The surface we looked at was a mostly helical patch on ZapA, a cell division protein from Peptoniphilus, where a nanobody covered methionines set among acidic side chains and lysines.

The target: MAKFKFRDNTLKLDIEDKVYNIDISNFEQSEKLLTIAKDAMEIGDKGNSEKTVETMLMMIQDAIDTILGNGATEEIFKDRKVNLLDLLDLLAYITEEITEFRSNKLERIYSVNRKNELAD

The starting nanobody: QVQLVETGGGLVQAGGSLRLSCAASGNIFNVKIYGWYRQAPGKQRELVAAIRKGGFAVYADSVQGRFTISRDNAKNAVYLQMNSLTPEDTAVYFCNALEKVNEELLEFEEYWGQGTQVTVSS

Structure prediction before any mutation:
């Protein structure tokens, strides 16, 4: 008997033993979050900004809070000094997880499209 | 237009205290980061302290333990409590704000105050 159920659009991330939920309801939403993460990593990579290092780290923290929810970086770093390498590592993790989640949701569509192309 | 207005500067004896205030006027809604900067004659402007909307703050090494930054989000204001002042703290102090107009973008609008003079006499 064939069954169909809609899949959960919530990505759950366990970061320092706390679960953060990211609503990835569609492709446009996932692209917005990936763009935020990319821009934050570019802030960290350039190093020649007119901003101080401290301000740069705060801007990156704001980006992560935008993705994970208000207050997320304060919670994640409550027992740890904020530093660039940890922020970049966290951004890379978030990026990888969003990308994988989106890829898994599209797997069926890719399979159907490949069959249609071969039928031509 | 958004304007930042500093108050509380002046002349004080070494060892004294001052409290700087900076209020934002106009249509400012979502300041993520306030900062206090200072510039002494012949020197580059330097960060003194910065504070995130959630209250996390950082300080320059030269003021750690003597200065305290705080913010009142309801009033769109930031403060700098300056204790144990020395002549080396003499400078023009500038308020800075980084506002996020669109929460879905990593894009900040930057505002600066005109500065307030702090002079610490020996």
């Amino acid at each position: 008997m064939a069954k169909f159920k809609f899949r959960d659009n919530t990505l759950k991330l366990d970061i320092e033993d706390k679960v953060y939920n990211i609503d990835i309801s569609n492709f446009e939403q996932s692209e917005k979050l990936l763009t935020i993460a990319k821009d934050a990593m570019e802030i960290g990579d350039k190093g020649n900004s007119e901003k101080t290092v401290e301000t740069m780290l705060m801007m990156i923290q704001d980006a992560i809070d935008t993705i994970l929810g208000n207050g997320a970086t304060e919670e994640i770093f409550k027992d740890r000094k904020v530093n660039l390498l940890d922020l970049l590592d966290l951004l890379a993790y978030i990026t990888e997880e969003i990308t994988e989640f989106r890829s898994n949701k599209l797997e069926r569509i890719y399979s159907v499209n490949r069959k249609n192309e071969l039928a031509d | 237009q958004v304007q930042l207005v500093e108050t509380g500067g002046g002349l004080v004896q070494a060892g004294g205290s001052l409290r700087l205030s900076c209020a934002a006027s106009g249509n400012i809604f979502n300041v993520k980061i306030y900062g206090w900067y200072r510039q002494a004659p012949g020197k580059q402007r330097e960060l003194v302290a910065a504070i995130r909307k959630g209250g996390f703050a950082v300080y320059a090494d030269s003021v750690q333990g003597r200065f305290t930054i705080s913010r009142d989000n309801a009033k769109n204001a930031v403060y700098l409590q300056m204790n144990s002042l020395t002549p080396e703290d003499t400078a023009v102090y500038f308020c800075n704000a980084l506002e996020k107009v669109n929460e879905e973008l990593l894009e900040f609008e930057e505002y600066w105050g005109q500065g307030t003079q702090v002079t610490v006499s020996s």

Every structure and outcome here was predicted by computer, and nothing was measured at the bench. Residues were numbered sequentially along each chain, without an antibody scheme. Each candidate was built on the best design so far, which we called the reference.

## Candidate 1: V58F and L106N

We began with V58→F/L106→N. In CDR2, V58 rested on target E54 and M58; in CDR3, L106 sat among target D39, A40, I43 and A63. The pair appeared to have no effect on predicted binding and was dropped. F58 kept only target E54, while N106 lay against target D39 and hydrogen-bonded to the I36 backbone, perhaps offsetting the lost packing.

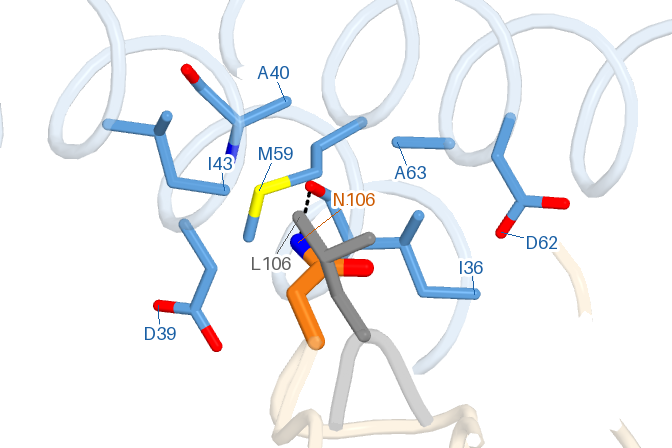
L106→N, with the old side chain gray, the new one orange, and target residues including I36, D39 and I43 blue. Each close-up shows one of several predicted models, with close polar atoms joined by dashes; some don't hold up in repeat predictions, and the text doesn't count them.

## Candidate 2: F56R and F108R

F56→R/F108→R replaced a CDR2 ring lying on target M58 and a CDR3 ring on target M59 and D62. With these applied, predicted binding fell sharply. The complex could not be modelled reliably, so we could only suspect that charges suited the methionine surface poorly.

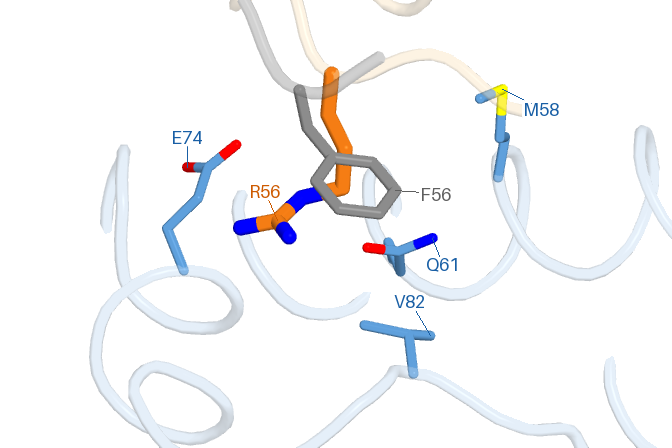
F56→R, with target M58, Q61, E74 and V82.

## Candidate 3: K32I and E104D

K32→I/E104→D involved two salt bridges: binder K32, in CDR1, to target D62, and binder E104, in CDR3, to the target's own K32. The prediction was a looser binder. D104 kept its bridge, whereas I32 touched target D62 without pairing with its charge, the likelier source of the loss.

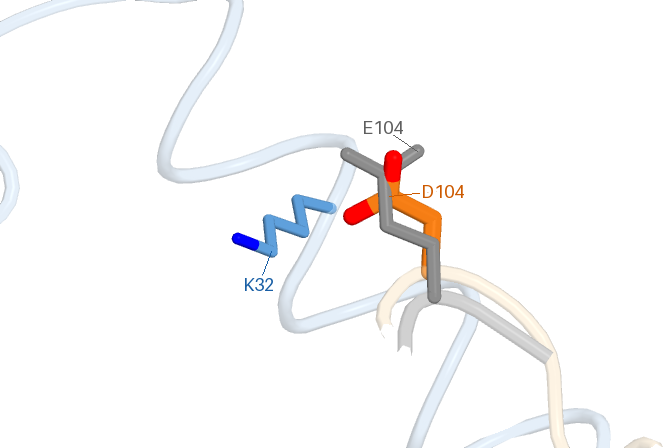
E104→D beside target K32, with the old binder laid onto the new pose.

## Candidate 4: L98N

L98→N changed a CDR3 leucine that leaned on target K51. This variant outperformed the reference in predicted binding and replaced it. N98 hydrogen-bonded to target K51 and met M59, suggesting that an amide suited the lysine's charged tip better than a hydrocarbon did.

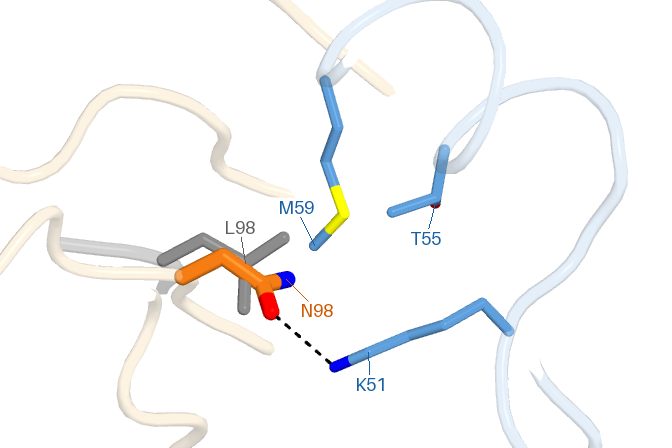
L98→N, with target K51, T55 and M59.

## Candidate 5: G54T and E104D

Next came G54→T/E104→D. In CDR2, G54 only grazed target E74, while E104 bridged to target K32. With both mutations made, computed binding went up, and both were carried forward. T54 packed against target E74 and hydrogen-bonded to it, and binder R52 gained a bridge to the same glutamate. D104 kept the old contacts, so the gain plausibly arose around target E74, although neither mutation was tested alone.

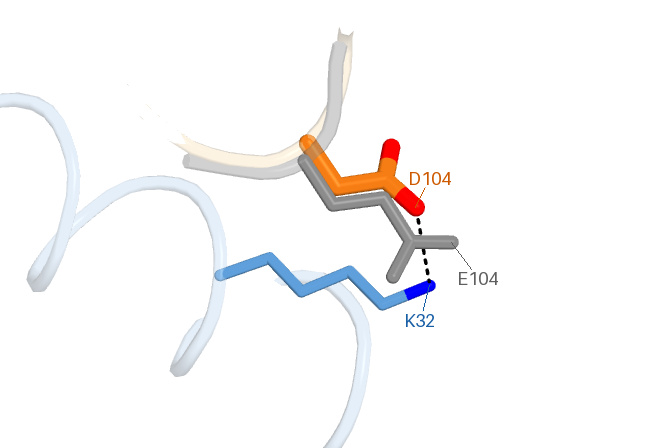
E104→D beside target K32.

## Candidate 6: R52N

R52→N replaced a CDR2 arginine that lay across target M58 and Q61, bridged to D65 and E74, and hydrogen-bonded to T73. It appeared to impair predicted binding severely. N52 merely brushed target M58 and Q61, presumably lacking both the reach and the charge to hold that network.

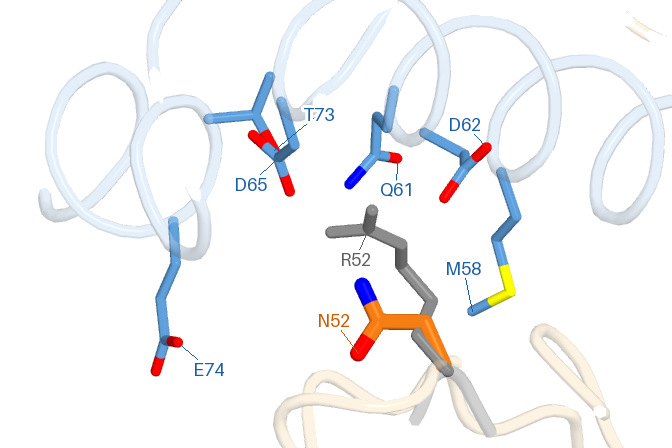
R52→N, with target residues including Q61, D65, T73 and E74.

## Candidate 7: K100R and L105R

K100→R/L105→R took us back to CDR3. K100 bridged to target D62 and hydrogen-bonded to T66, while L105 skimmed target T35 and I36. With the pair applied, predicted binding rose, giving a new reference. R100 kept the lysine's partners, R105 lay on target T35 and bridged to D39, and binder L106 gained a backbone hydrogen bond with that aspartate. Either arginine could have helped on this acidic surface.

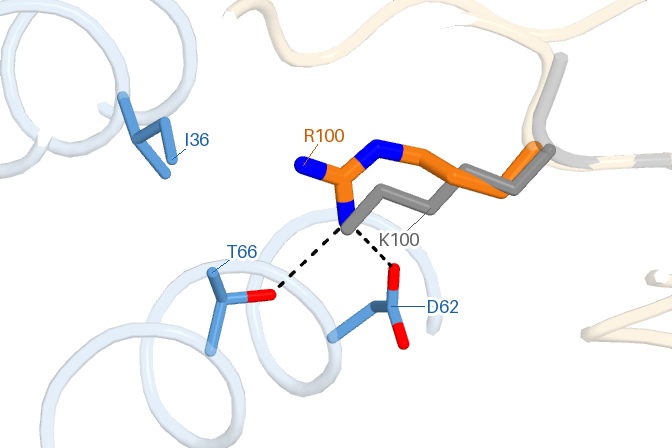
K100→R, with target I36, D62 and T66.

## Candidate 8: A50L and R100Q

A50→L/R100→Q enlarged a CDR2 alanine on target M58 and neutralized the arginine holding target D62 and T66. The modelled result was a looser binder. L50 additionally reached target E54 and T55, but Q100 hardly met target D62. The missing salt bridge was a plausible cause, though the leucine could have contributed.

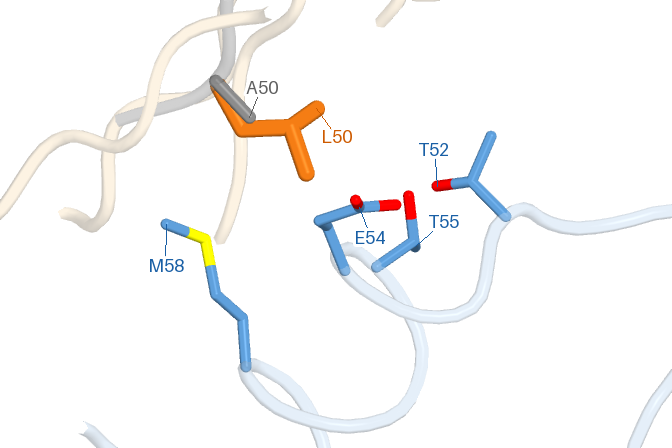
A50→L, with target T52, E54, T55 and M58.

## Candidate 9: T54S and F56Y

T54→S/F56→Y altered two neighbors of target E74, with F56 also covering target M58 and Q61. Predicted binding paralleled the reference, which stayed in place. S54 retained the hydrogen bond but lost its packing, and Y56 added target V82. These small changes may have cancelled, or mattered little.

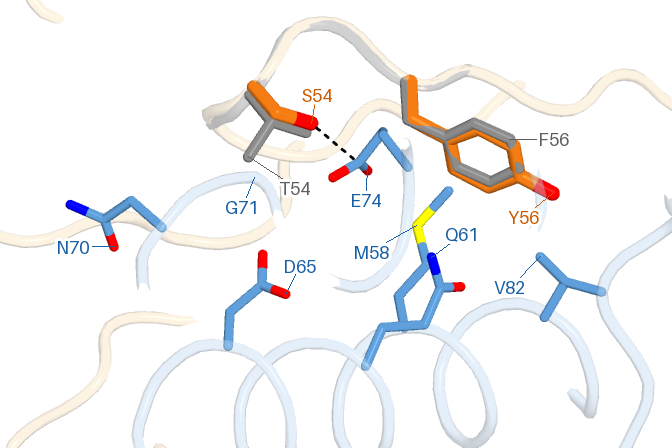
T54→S/F56→Y, with target residues including M58, Q61, E74 and V82.

## Candidate 10: I51L

I51→L reshaped a CDR2 residue that scarcely reached target M58. When it was made, computed binding stayed put, and so did the reference. L51 was equally peripheral, which probably explained the indifference.

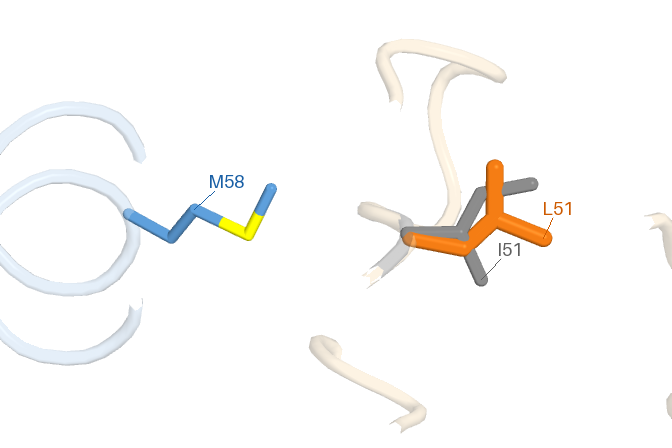
I51→L beside target M58.

## Candidate 11: I33Y and D104Y

I33→Y/D104→Y replaced a CDR1 isoleucine on target M58 and M59, and the aspartate paired with target K32. The pair appeared to impair predicted binding. Y104 still touched the lysine, without a salt bridge. Y33 kept both methionines, but binder A50 and F56 came off target M58, hinting that the larger ring crowded its neighbors.

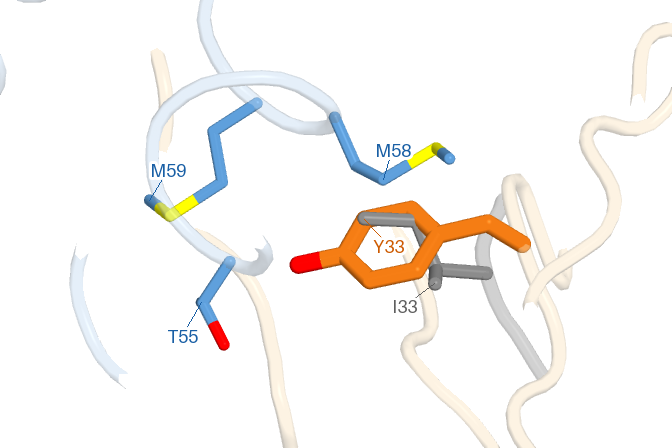
I33→Y, with target T55, M58 and M59.

## Candidate 12: D104N and R105L

D104→N/R105→L removed the charges paired with target K32 and D39. With both applied, predicted binding stayed flat, and the reference stood. Both new residues made only glancing contacts, so these bridges seemed dispensable. That pointed, indirectly, toward R100 as the more useful arginine in candidate 7.

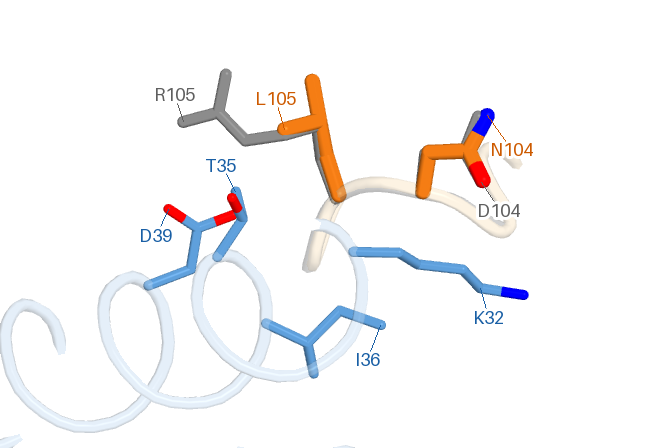
D104→N/R105→L, with target K32, T35, I36 and D39.

## Candidate 13: I33L and R100E

I33→L/R100→E reshaped the residue on target M58 and M59 and reversed the charge facing target D62. The prediction was a far looser binder. L33 lost target M59, E100 found no stable partner, and binder R52 lost its bridge to target E74. Repulsion from target D62 was a likely factor, although the leucine's share remained unknown.

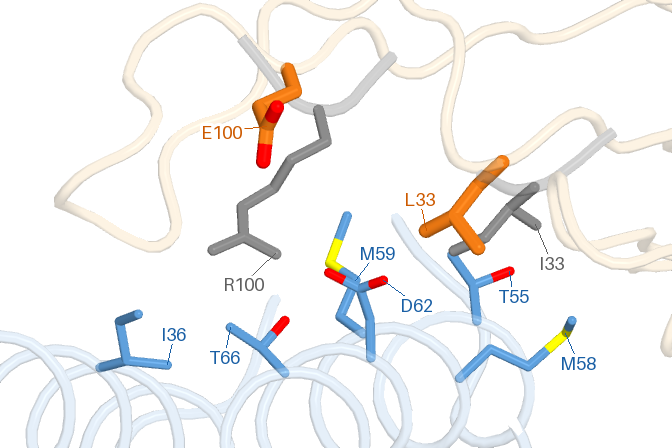
I33→L/R100→E, with target residues including M58, M59, D62 and T66.

## Candidate 14: L106V

L106→V shortened the side chain nestled among target D39, A40, I43 and A63. Its computed binding matched the reference, and it was not kept. V106 traded target A40 for I36 and preserved the backbone hydrogen bond, suggesting an accommodating site.

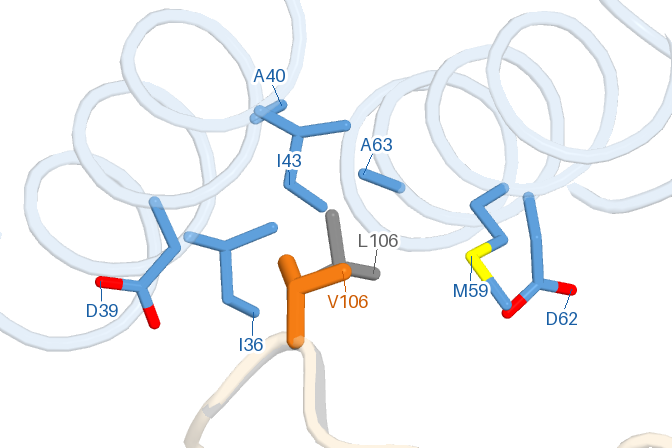
L106→V, with target residues including I36, D39, A40, I43 and A63.

## Candidate 15: F56Y and R105N

F56→Y/R105→N revisited the ring over target M58, Q61 and E74 and the arginine at target T35 and D39. With both made, predicted binding held steady, leaving the reference unchanged. Y56 again reached target V82, while N105 gave up the salt bridge, another sign that this bridge counted for little.

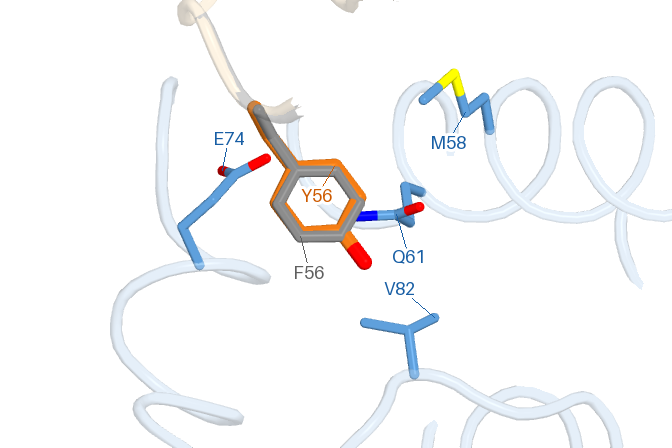
F56→Y, with target M58, Q61, E74 and V82.

## Candidate 16: K32Y

K32→Y replaced the binder lysine paired with target D62. It appeared to weaken predicted binding. Y32 still lay against the aspartate but formed no salt bridge, echoing the earlier isoleucine and suggesting that the charge mattered here.

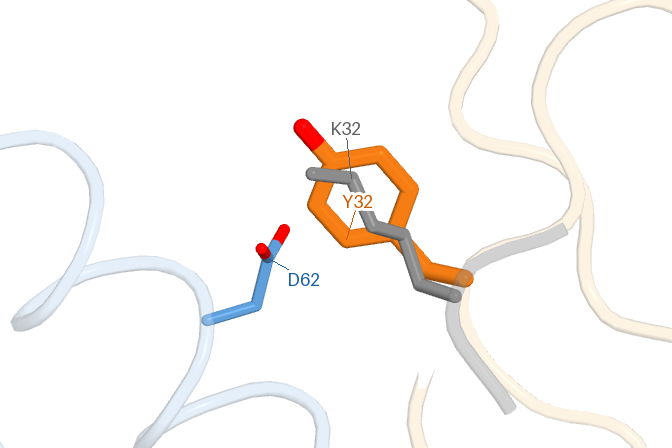
K32→Y beside target D62.

## What the predictions favored

The best design was candidate 7, carrying G54→T/L98→N/K100→R/E104→D/L105→R. Its interface was confidently modelled, and its predicted binding was far better than the starting nanobody's.

Its sequence: QVQLVETGGGLVQAGGSLRLSCAASGNIFNVKIYGWYRQAPGKQRELVAAIRKTGFAVYADSVQGRFTISRDNAKNAVYLQMNSLTPEDTAVYFCNANERVNEDRLEFEEYWGQGTQVTVSS

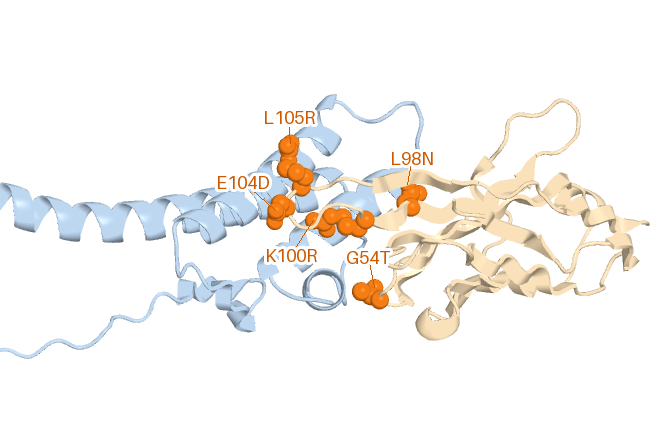
The final complex, with the target pale blue, the binder pale orange, and side chains that differ from the start as orange spheres.

The predictions favored long, positive side chains facing target D62, D65 and E74: arginine at binder 52, lysine at 32, and arginine or lysine at 100. Over target M58 and M59, the best design kept a hydrophobic cover from binder I33, A50, F56 and F108. Small hydrogen-bonding residues were favored alongside it, with asparagine at binder 98 for target K51, and probably threonine or serine at binder 54 for target E74. Binder positions 104 to 106 looked more forgiving.

Above all, the predictions argued against neutralizing or reversing the charges at binder 32, 52 and 100. More tentatively, since those mutations came in pairs, they also argued against putting arginines in place of the rings at binder 56 and 108, or a bulky ring at 33.